# Designing a minibinder against UPF0125 protein ENS49_17755

The binder covers a long surface of UPF0125 protein ENS49_17755, from a Betaproteobacteria bacterium. This surface runs from a patch of strands, across exposed loops, to an arginine-rich helix. The structures and binding effects described here are all computed, with no experimental measurement behind them.

Target sequence: MKRAPDPHLRATVVYCAHERQWIVDVDLPAGSTLRDAVVASGLPAQAPELDVAALDLGVFNRLRQPEEPVRDGDRIEIYRPLAIDPKEARRIRAEIRRRRKA

Starting binder, a 94-residue helical minibinder: SELSDKKLLKLIKELKKTSKKIIKKGIEEGAFGDYDAFKKIAEKESKKRIKKAYKKVFPEDKEDVDDIVDVLIKIVVKELLQQMKAFYMAALNQ

The two are predicted to dock like this:
């Protein structure tokens, strides 16, 4: 008599970067963590700015810790780190330099 | 010039810390998803936190810092609102 397959959970991982968004469905064993879901999504390989060890996550606009278990149907939101593009960085530098001259 | 580059990087690191704190505060107050409410939180918290961060990195700048702080606030608030809007739009697409 064969055991029934282990139960699985379905979740969606959402990451909205500056120029692209990812919405990735994942299947996970019961007991998987939110971090496991992010890894399973493959997003860290595609978005190198993400640090898997230091993720900021939410589910349905509520903060959750990466170590918390996934629930079936979770929509896991990865909050992006602040990025300052080169044009903005040049503006900040120019403003600082102008102030030091004055 | 190399001293300015090191301090600019330190400032950017402080801005990253600030943006994380503001997102967390907006979510905790139930405002992340309410454009007007979150914008107000982001502007208020940015003004308070970024001025302190700037003065920490550039204590020698004794002039009125509001002009540079306003530039930094605009950058941080724009990024925070864009992120919130993107999550809202992603939710509408299911």
């Amino acid at each position: 008599m064969k055991r029934a397959p282990d139960p699985h959970l379905r979740a969606t991982v959402v990451y909205c970067a500056h120029e692209r968004q990812w919405i990735v469905d994942v299947d996970l064993p019961a007991g998987s963590t939110l971090r496991d879901a992010v890894v399973a999504s493959g997003l860290p390989a595609q978005a190198p700015e993400l640090d898997v060890a230091a993720l900021d996550l939410g589910v349905f606009n509520r903060l959750r810790q990466p170590e918390e278990p996934v629930r079936d149907g979770d929509r896991i939101e990865i909050y992006r780190p602040l990025a300052i593009d080169p044009k903005e960085a040049r503006r900040i530098r120019a403003e600082i330099r102008r102030r030091r001259k004055a | 010039s190399e001293l300015s580059d090191k301090k600019l990087l330190k400032l950017i690191k402080e801005l990253k810390k600030t943006s994380k704190k503001i997102i967390k505060k907006g979510i905790e107050e139930g405002a992340f998803g309410d454009y007007d409410a979150f914008k107000k939180i982001a502007e208020k918290e940015s003004k308070k936190r970024i001025k302190k961060a700037y003065k920490k990195v550039f204590p020698e700048d004794k002039e009125d810092v509001d002009d540079i702080v306003d530039v930094l606030i605009k950058i941080v608030v724009k990024e925070l609102l864009q992120q919130m809007k993107a999550f809202y739009m992603a939710a509408l697409n299911q």

Every replacement is in the binder. Each trial modifies the reference, meaning the best design so far, and is compared with it.

## Helix 1 and accompanying sites on helix 3

Would L11Q strengthen the binder's predicted grip on the target?

Result: No, it weakens the grip greatly. Leu11, in helix 1, lightly brushes the target's Ile92 and Ile96, whereas glutamine only grazes Ala89. The binder shifts, and its Asp5 trades the target's Arg93 for Arg90. Leucine may help seat the helix despite its faint contact.

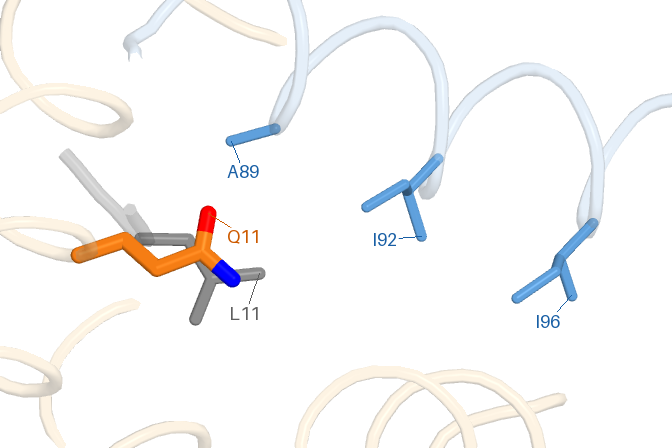
L11Q near target Ala89, Ile92 and Ile96, with the old side chain gray, the new one orange and target residues blue. Here and below, any dashes link polar atoms that lie close in one sampled model; a bond that most other predictions lack is treated as absent in the text.

Does K20Y + I68L improve predicted recognition of the target?

Result: No, recognition worsens. In helix 1, tyrosine replaces Lys20's salt bridge to target Asp56 with a hydrogen bond and packing. In helix 3, Leu68 lies against target Glu95 and Arg99 as isoleucine does, but neighbouring Asp67 loses its bridge to Arg99. The lost charge pairs may explain the decline.

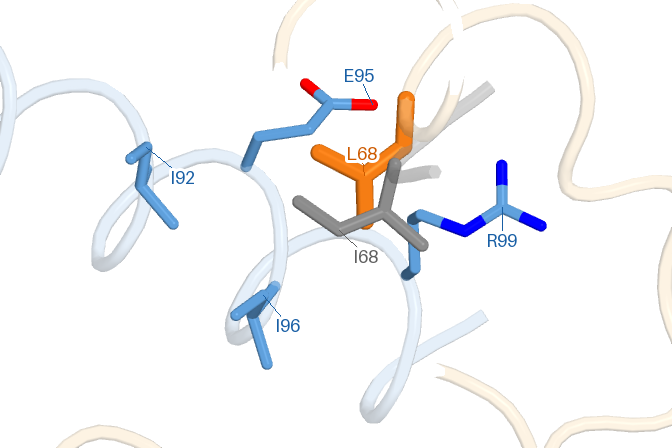
I68L with target Ile92, Glu95, Ile96 and Arg99.

Does L8N + V65I weaken or strengthen modelled binding?

Result: It weakens binding sharply. Leu8 rests on target Ile92 and Arg93, while the polar asparagine meets Pro86, Ala89 and Arg90 in a shifted pose. At the start of helix 3, Ile65 loses valine's contact with target Arg99. Either replacement could be what unseats the binder.

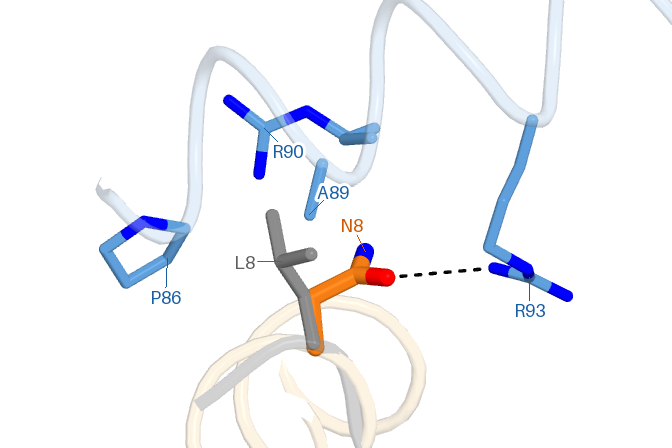
L8N with target Pro86, Ala89, Arg90 and Arg93, the old binder laid onto the new pose.

Is E14K + I27K predicted to give a stronger binder, a weaker binder or no change?

Result: A much weaker binder. Position 14 makes no lasting target contact with either side chain. Ile27 nestles against target Arg62, Leu63 and Tyr79; lysine loses Arg62, and the pose moves. A positive charge probably suits this partly nonpolar site beside an arginine poorly, although E14K may contribute.

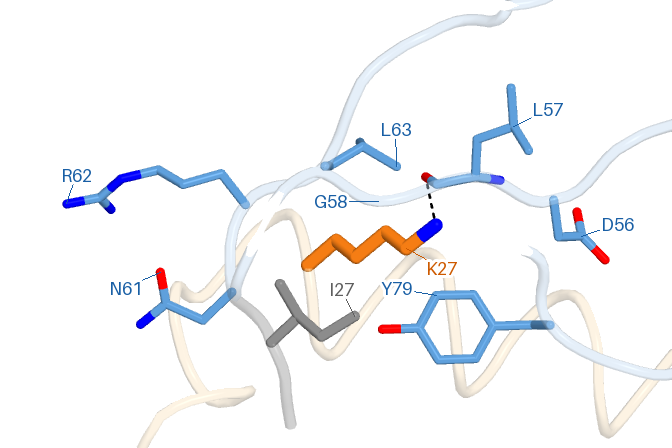
I27K with target residues including Asn61, Arg62, Leu63 and Tyr79.

Is predicted binding diminished in the K20R + I27L variant?

Result: No, it is enhanced, and this variant becomes the reference. Arg20 preserves the salt bridge to target Asp56. Leu27 keeps target Leu63 and Tyr79 and reaches Asn61 in place of Arg62. Both retain their site's chemistry while changing shape, and neither can be credited alone.

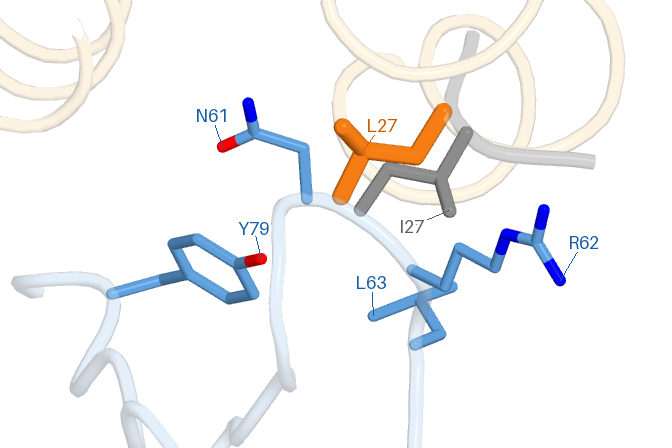
I27L with target Asn61, Arg62, Leu63 and Tyr79.

## Helix 3, the target's strands and nearby sites

Would F87H strengthen the computed grip?

Result: Yes, it strengthens binding, and His87 is carried forward. Like phenylalanine, histidine lays a flat ring against target Val14, Cys16, Glu77 and Tyr79. It also forms a hydrogen bond to the backbone of target Ile78, a likely source of the gain.

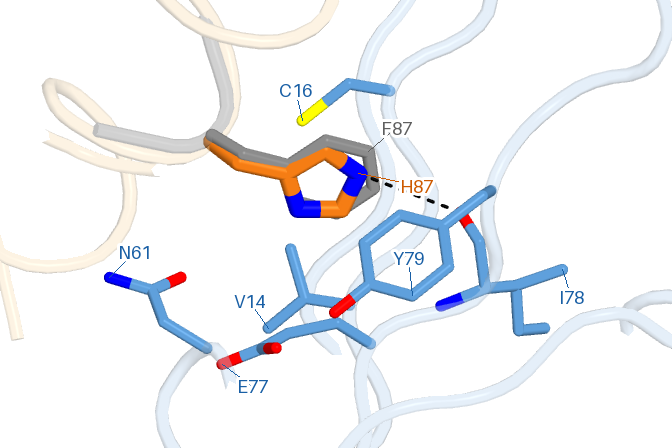
F87H with target residues including Val14, Cys16, Glu77, Ile78 and Tyr79.

Does L27I + E79H confer better recognition in the model?

Result: No, recognition worsens. Restoring isoleucine at 27 drops the contact with target Asn61. The binder's Glu79, in helix 3, has a hydrogen bond to target His18 and a salt bridge to Arg80. Histidine gives up both and bonds to target Glu88, apparently too little compensation for the combined losses.

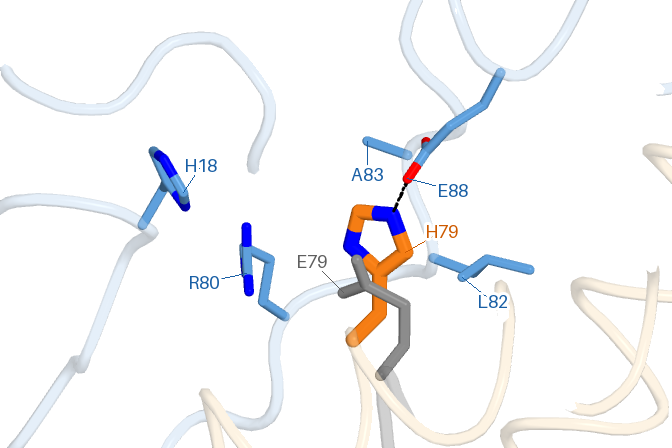
E79H with target His18, Arg80, Leu82, Ala83 and Glu88.

Is A90L expected to weaken or strengthen binding?

Result: Neither; binding is about steady, and the reference stays. Ala90, late in helix 3, only skims the target's strands, while leucine presses against target Val14 and Ile23. However, the binder's His87 loses its Val14 contact and its bond to Ile78, which may cancel the benefit.

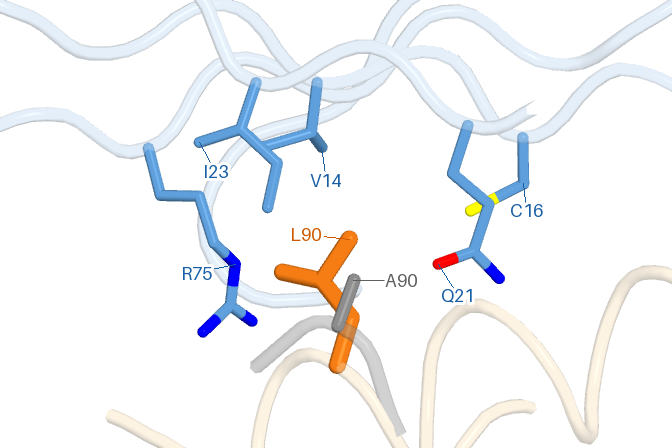
A90L with target Val14, Cys16, Gln21, Ile23 and Arg75.

Where does the prediction place V65A + A90G: stronger, weaker or unchanged?

Result: Much weaker. Ala65 retains only a trace of valine's contact with target Arg99, and Gly90 loses alanine's light touch on the strands. Glycine also tends to destabilize helices, so both reduced packing and a looser helix 3 are plausible causes.

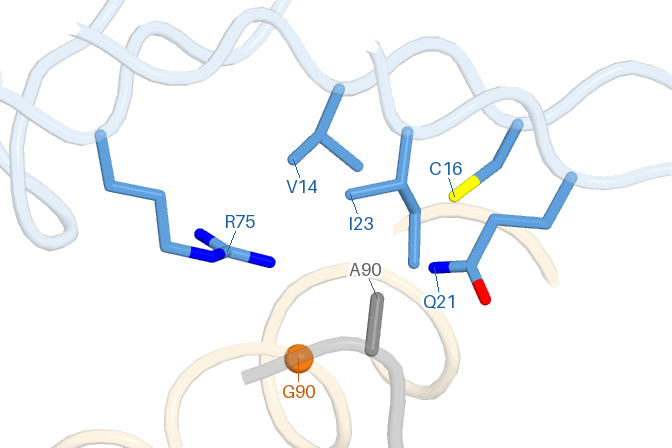
A90G with target Val14, Cys16, Gln21, Ile23 and Arg75.

## The binder's loops and helical faces

Is modelled binding diminished in the D61E + L72R variant?

Result: Yes, severely. Asp61, in the loop before helix 3, pairs with target Arg99; the longer glutamate pairs with Arg100 instead. Leu72 sits against target Ile92, which arginine scarcely reaches, and the pose shifts. Placing a charge at this nonpolar contact is a plausible cause, though it is not tested alone.

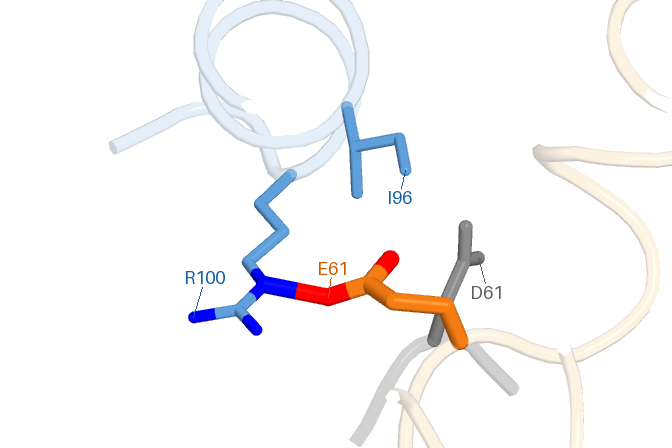
D61E with target Ile96 and Arg100, the old binder laid onto the new pose.

Would I75Y + A86E tighten the predicted grip?

Result: No, binding stays roughly where it was. In helix 3, Tyr75 keeps isoleucine's contact with target Glu88, exchanges Ile92 for Ile84 and bonds to the backbone of Ala83. Glu86 stays against target Cys16 and adds a salt bridge to Arg80. The binder's Val71 loses its contacts with target Arg91 and Glu95, perhaps offsetting these gains.

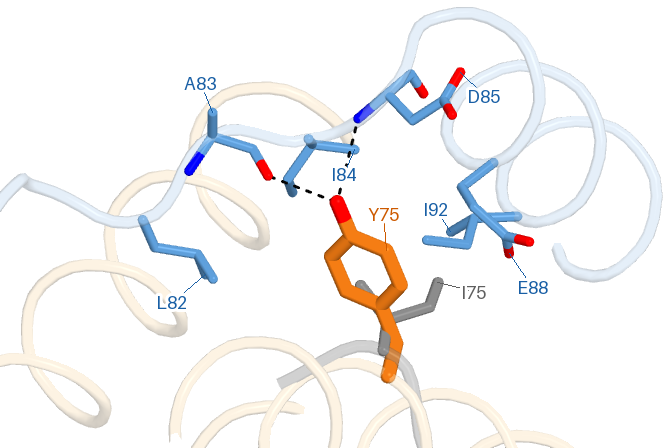
I75Y with target residues including Ala83, Ile84, Glu88 and Ile92.

Does F32W + Q83E improve computed recognition?

Result: No, recognition becomes far worse. In the loop after helix 1, Trp32 keeps phenylalanine's contact with target Tyr79, adds Asn61 and forms a hydrogen bond to Glu77. In helix 3, Glu83 retains glutamine's packing on target Tyr79 and Arg80 and its bond to the Arg80 backbone. These contacts do not explain the drop.

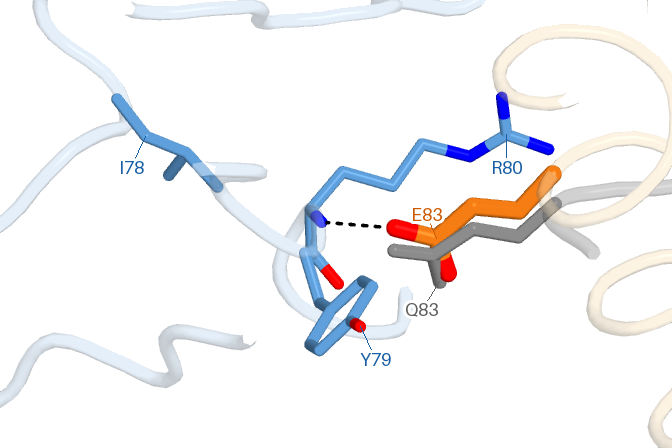
Q83E with target Ile78, Tyr79 and Arg80.

Does R20I + Y54R weaken or strengthen predicted binding?

Result: It weakens binding greatly. Ile20 touches target Asp56, Tyr79, Arg80 and Pro81 but cannot form arginine's salt bridge. In helix 2, Arg54 loses tyrosine's glancing contact with target Ile96 and Arg99. As with K20Y, removing the positive charge at 20 accompanies a decline, though both trials include another replacement.

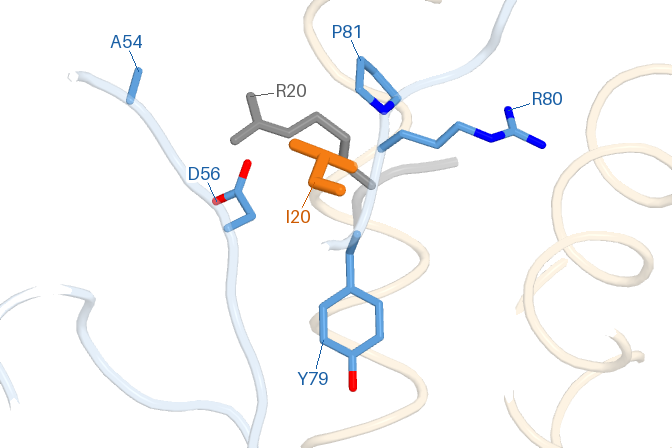
R20I with target Ala54, Asp56, Tyr79, Arg80 and Pro81.

Does the model class K16T + Q82E as stronger, weaker or unchanged?

Result: Essentially unchanged. In helix 1, Thr16 leans on target Leu82 as lysine does, suggesting that this contact needs no charge. In helix 3, Gln82 only brushes target His18 and Arg80, and glutamate brushes Arg80 without forming a salt bridge.

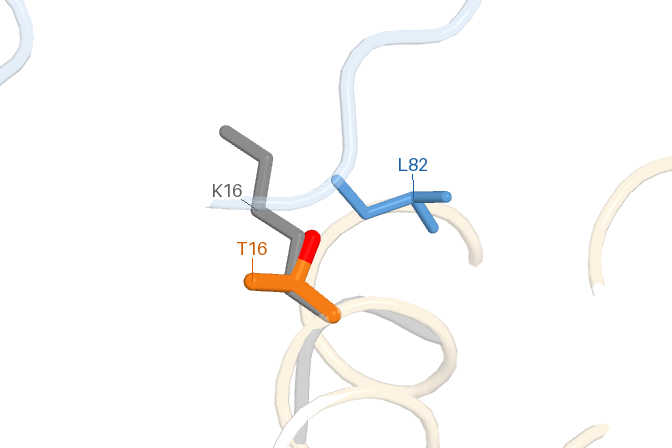
K16T with target Leu82.

Is binding expected to diminish with E63Y?

Result: Yes, it is diminished. Loop residue Glu63 makes marginal contact with target Arg99. Tyr63 gains a backbone hydrogen bond to that arginine, but the binder's Asp67 loses its salt bridge there. Removing negative charge near the arginine-rich helix may be the cost.

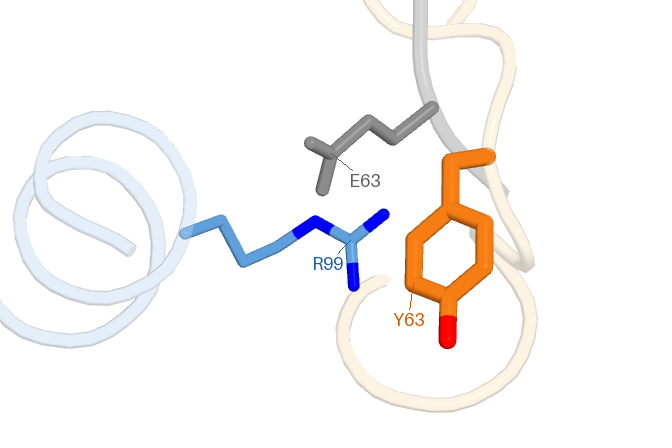
E63Y with target Arg99.

## Around the target's Leu82 and its helix

Would E2D + S19H strengthen the modelled grip?

Result: Yes, it strengthens binding, and the variant becomes the reference. Neither acid at position 2 holds a steady target contact. Further along helix 1, His19 meets target Leu82 as serine does, but with a broader side chain, and Arg20 now also packs against target Asp56. Histidine seems the likelier contributor, though it is not isolated.

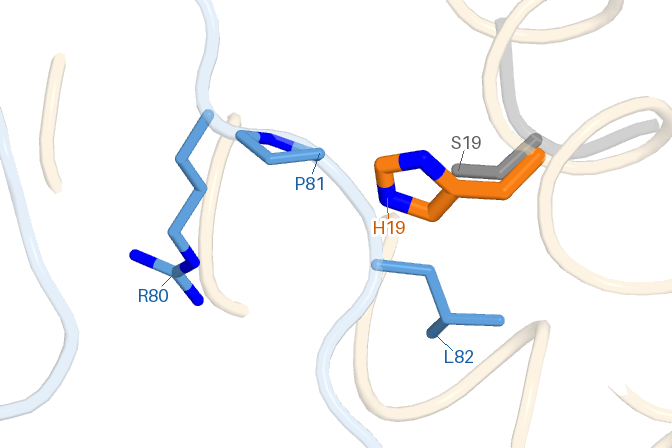
S19H with target Arg80, Pro81 and Leu82.

Does I23L + E79D confer improved recognition in the prediction?

Result: No, recognition is largely unaffected. The binder's Leu23 covers target Tyr79 as isoleucine does. Asp79 keeps the salt bridge to target Arg80 and the contact with Leu82, while exchanging a hydrogen bond to His18 for one to the Ala83 backbone. Preserving the acid may be why this is tolerated.

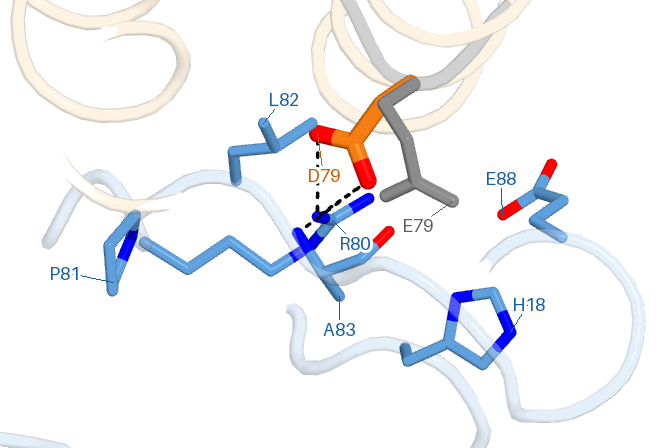
E79D with target residues including His18, Arg80, Leu82 and Ala83.

Does V71F weaken or strengthen computed binding?

Result: Neither; it holds about steady. Val71, in helix 3, touches target Arg91 and Glu95, and phenylalanine extends to Ile92 and Arg99 as well. The site has room for a ring, but the wider contact brings no clear gain.

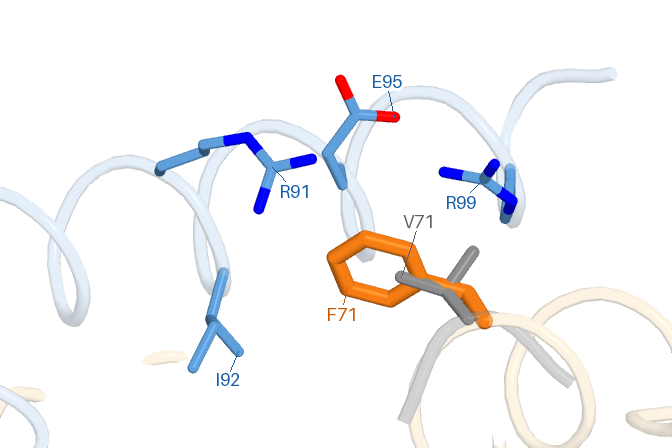
V71F with target Arg91, Ile92, Glu95 and Arg99.

## What this target wants from a binder

The best design carries E2D + S19H + K20R + I27L + F87H. Its modelled interface is confident, and it is predicted to bind far better than the starting design.

Final binder: SDLSDKKLLKLIKELKKTHRKIIKKGLEEGAFGDYDAFKKIAEKESKKRIKKAYKKVFPEDKEDVDDIVDVLIKIVVKELLQQMKAHYMAALNQ

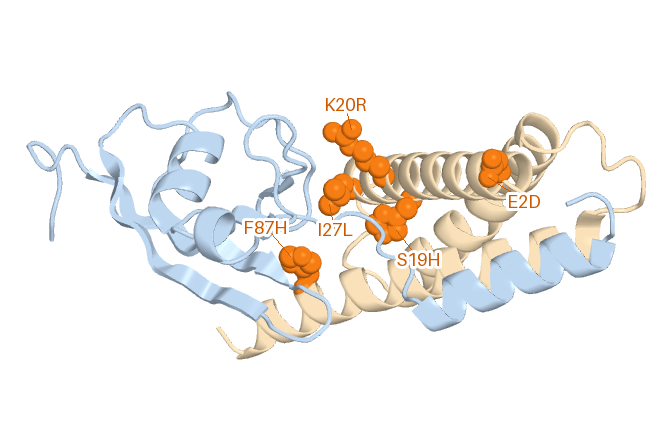
The final complex, with the target pale blue, the binder pale orange and side chains that differ from the start as orange spheres.

Along the target's helix, the predictions favor nonpolar binder residues: leucines at 8, 11 and 72 near target Ile92, and Val65 against Arg99. Variants with polar or charged side chains in place of those leucines shift the pose and fare much worse. Binder acids at 5, 61 and 63 complement the nearby arginines.

Across the target's loops, they favor binder Arg20 opposite Asp56, Leu27 against Leu63 and Tyr79, His19 beside Leu82, and an acid at 79 facing Arg80. On the strands, they favor His87, which combines ring packing with a hydrogen bond to the target backbone. Many of these preferences rest on paired replacements and so remain tentative.

The predictions argue against losing the charge at 20 or 79, adding one at 27, shrinking 65 and 90 together, or combining Trp32 with Glu83. Extra bulk at 71 or 90 is tolerated, but more contact alone does not improve predicted binding.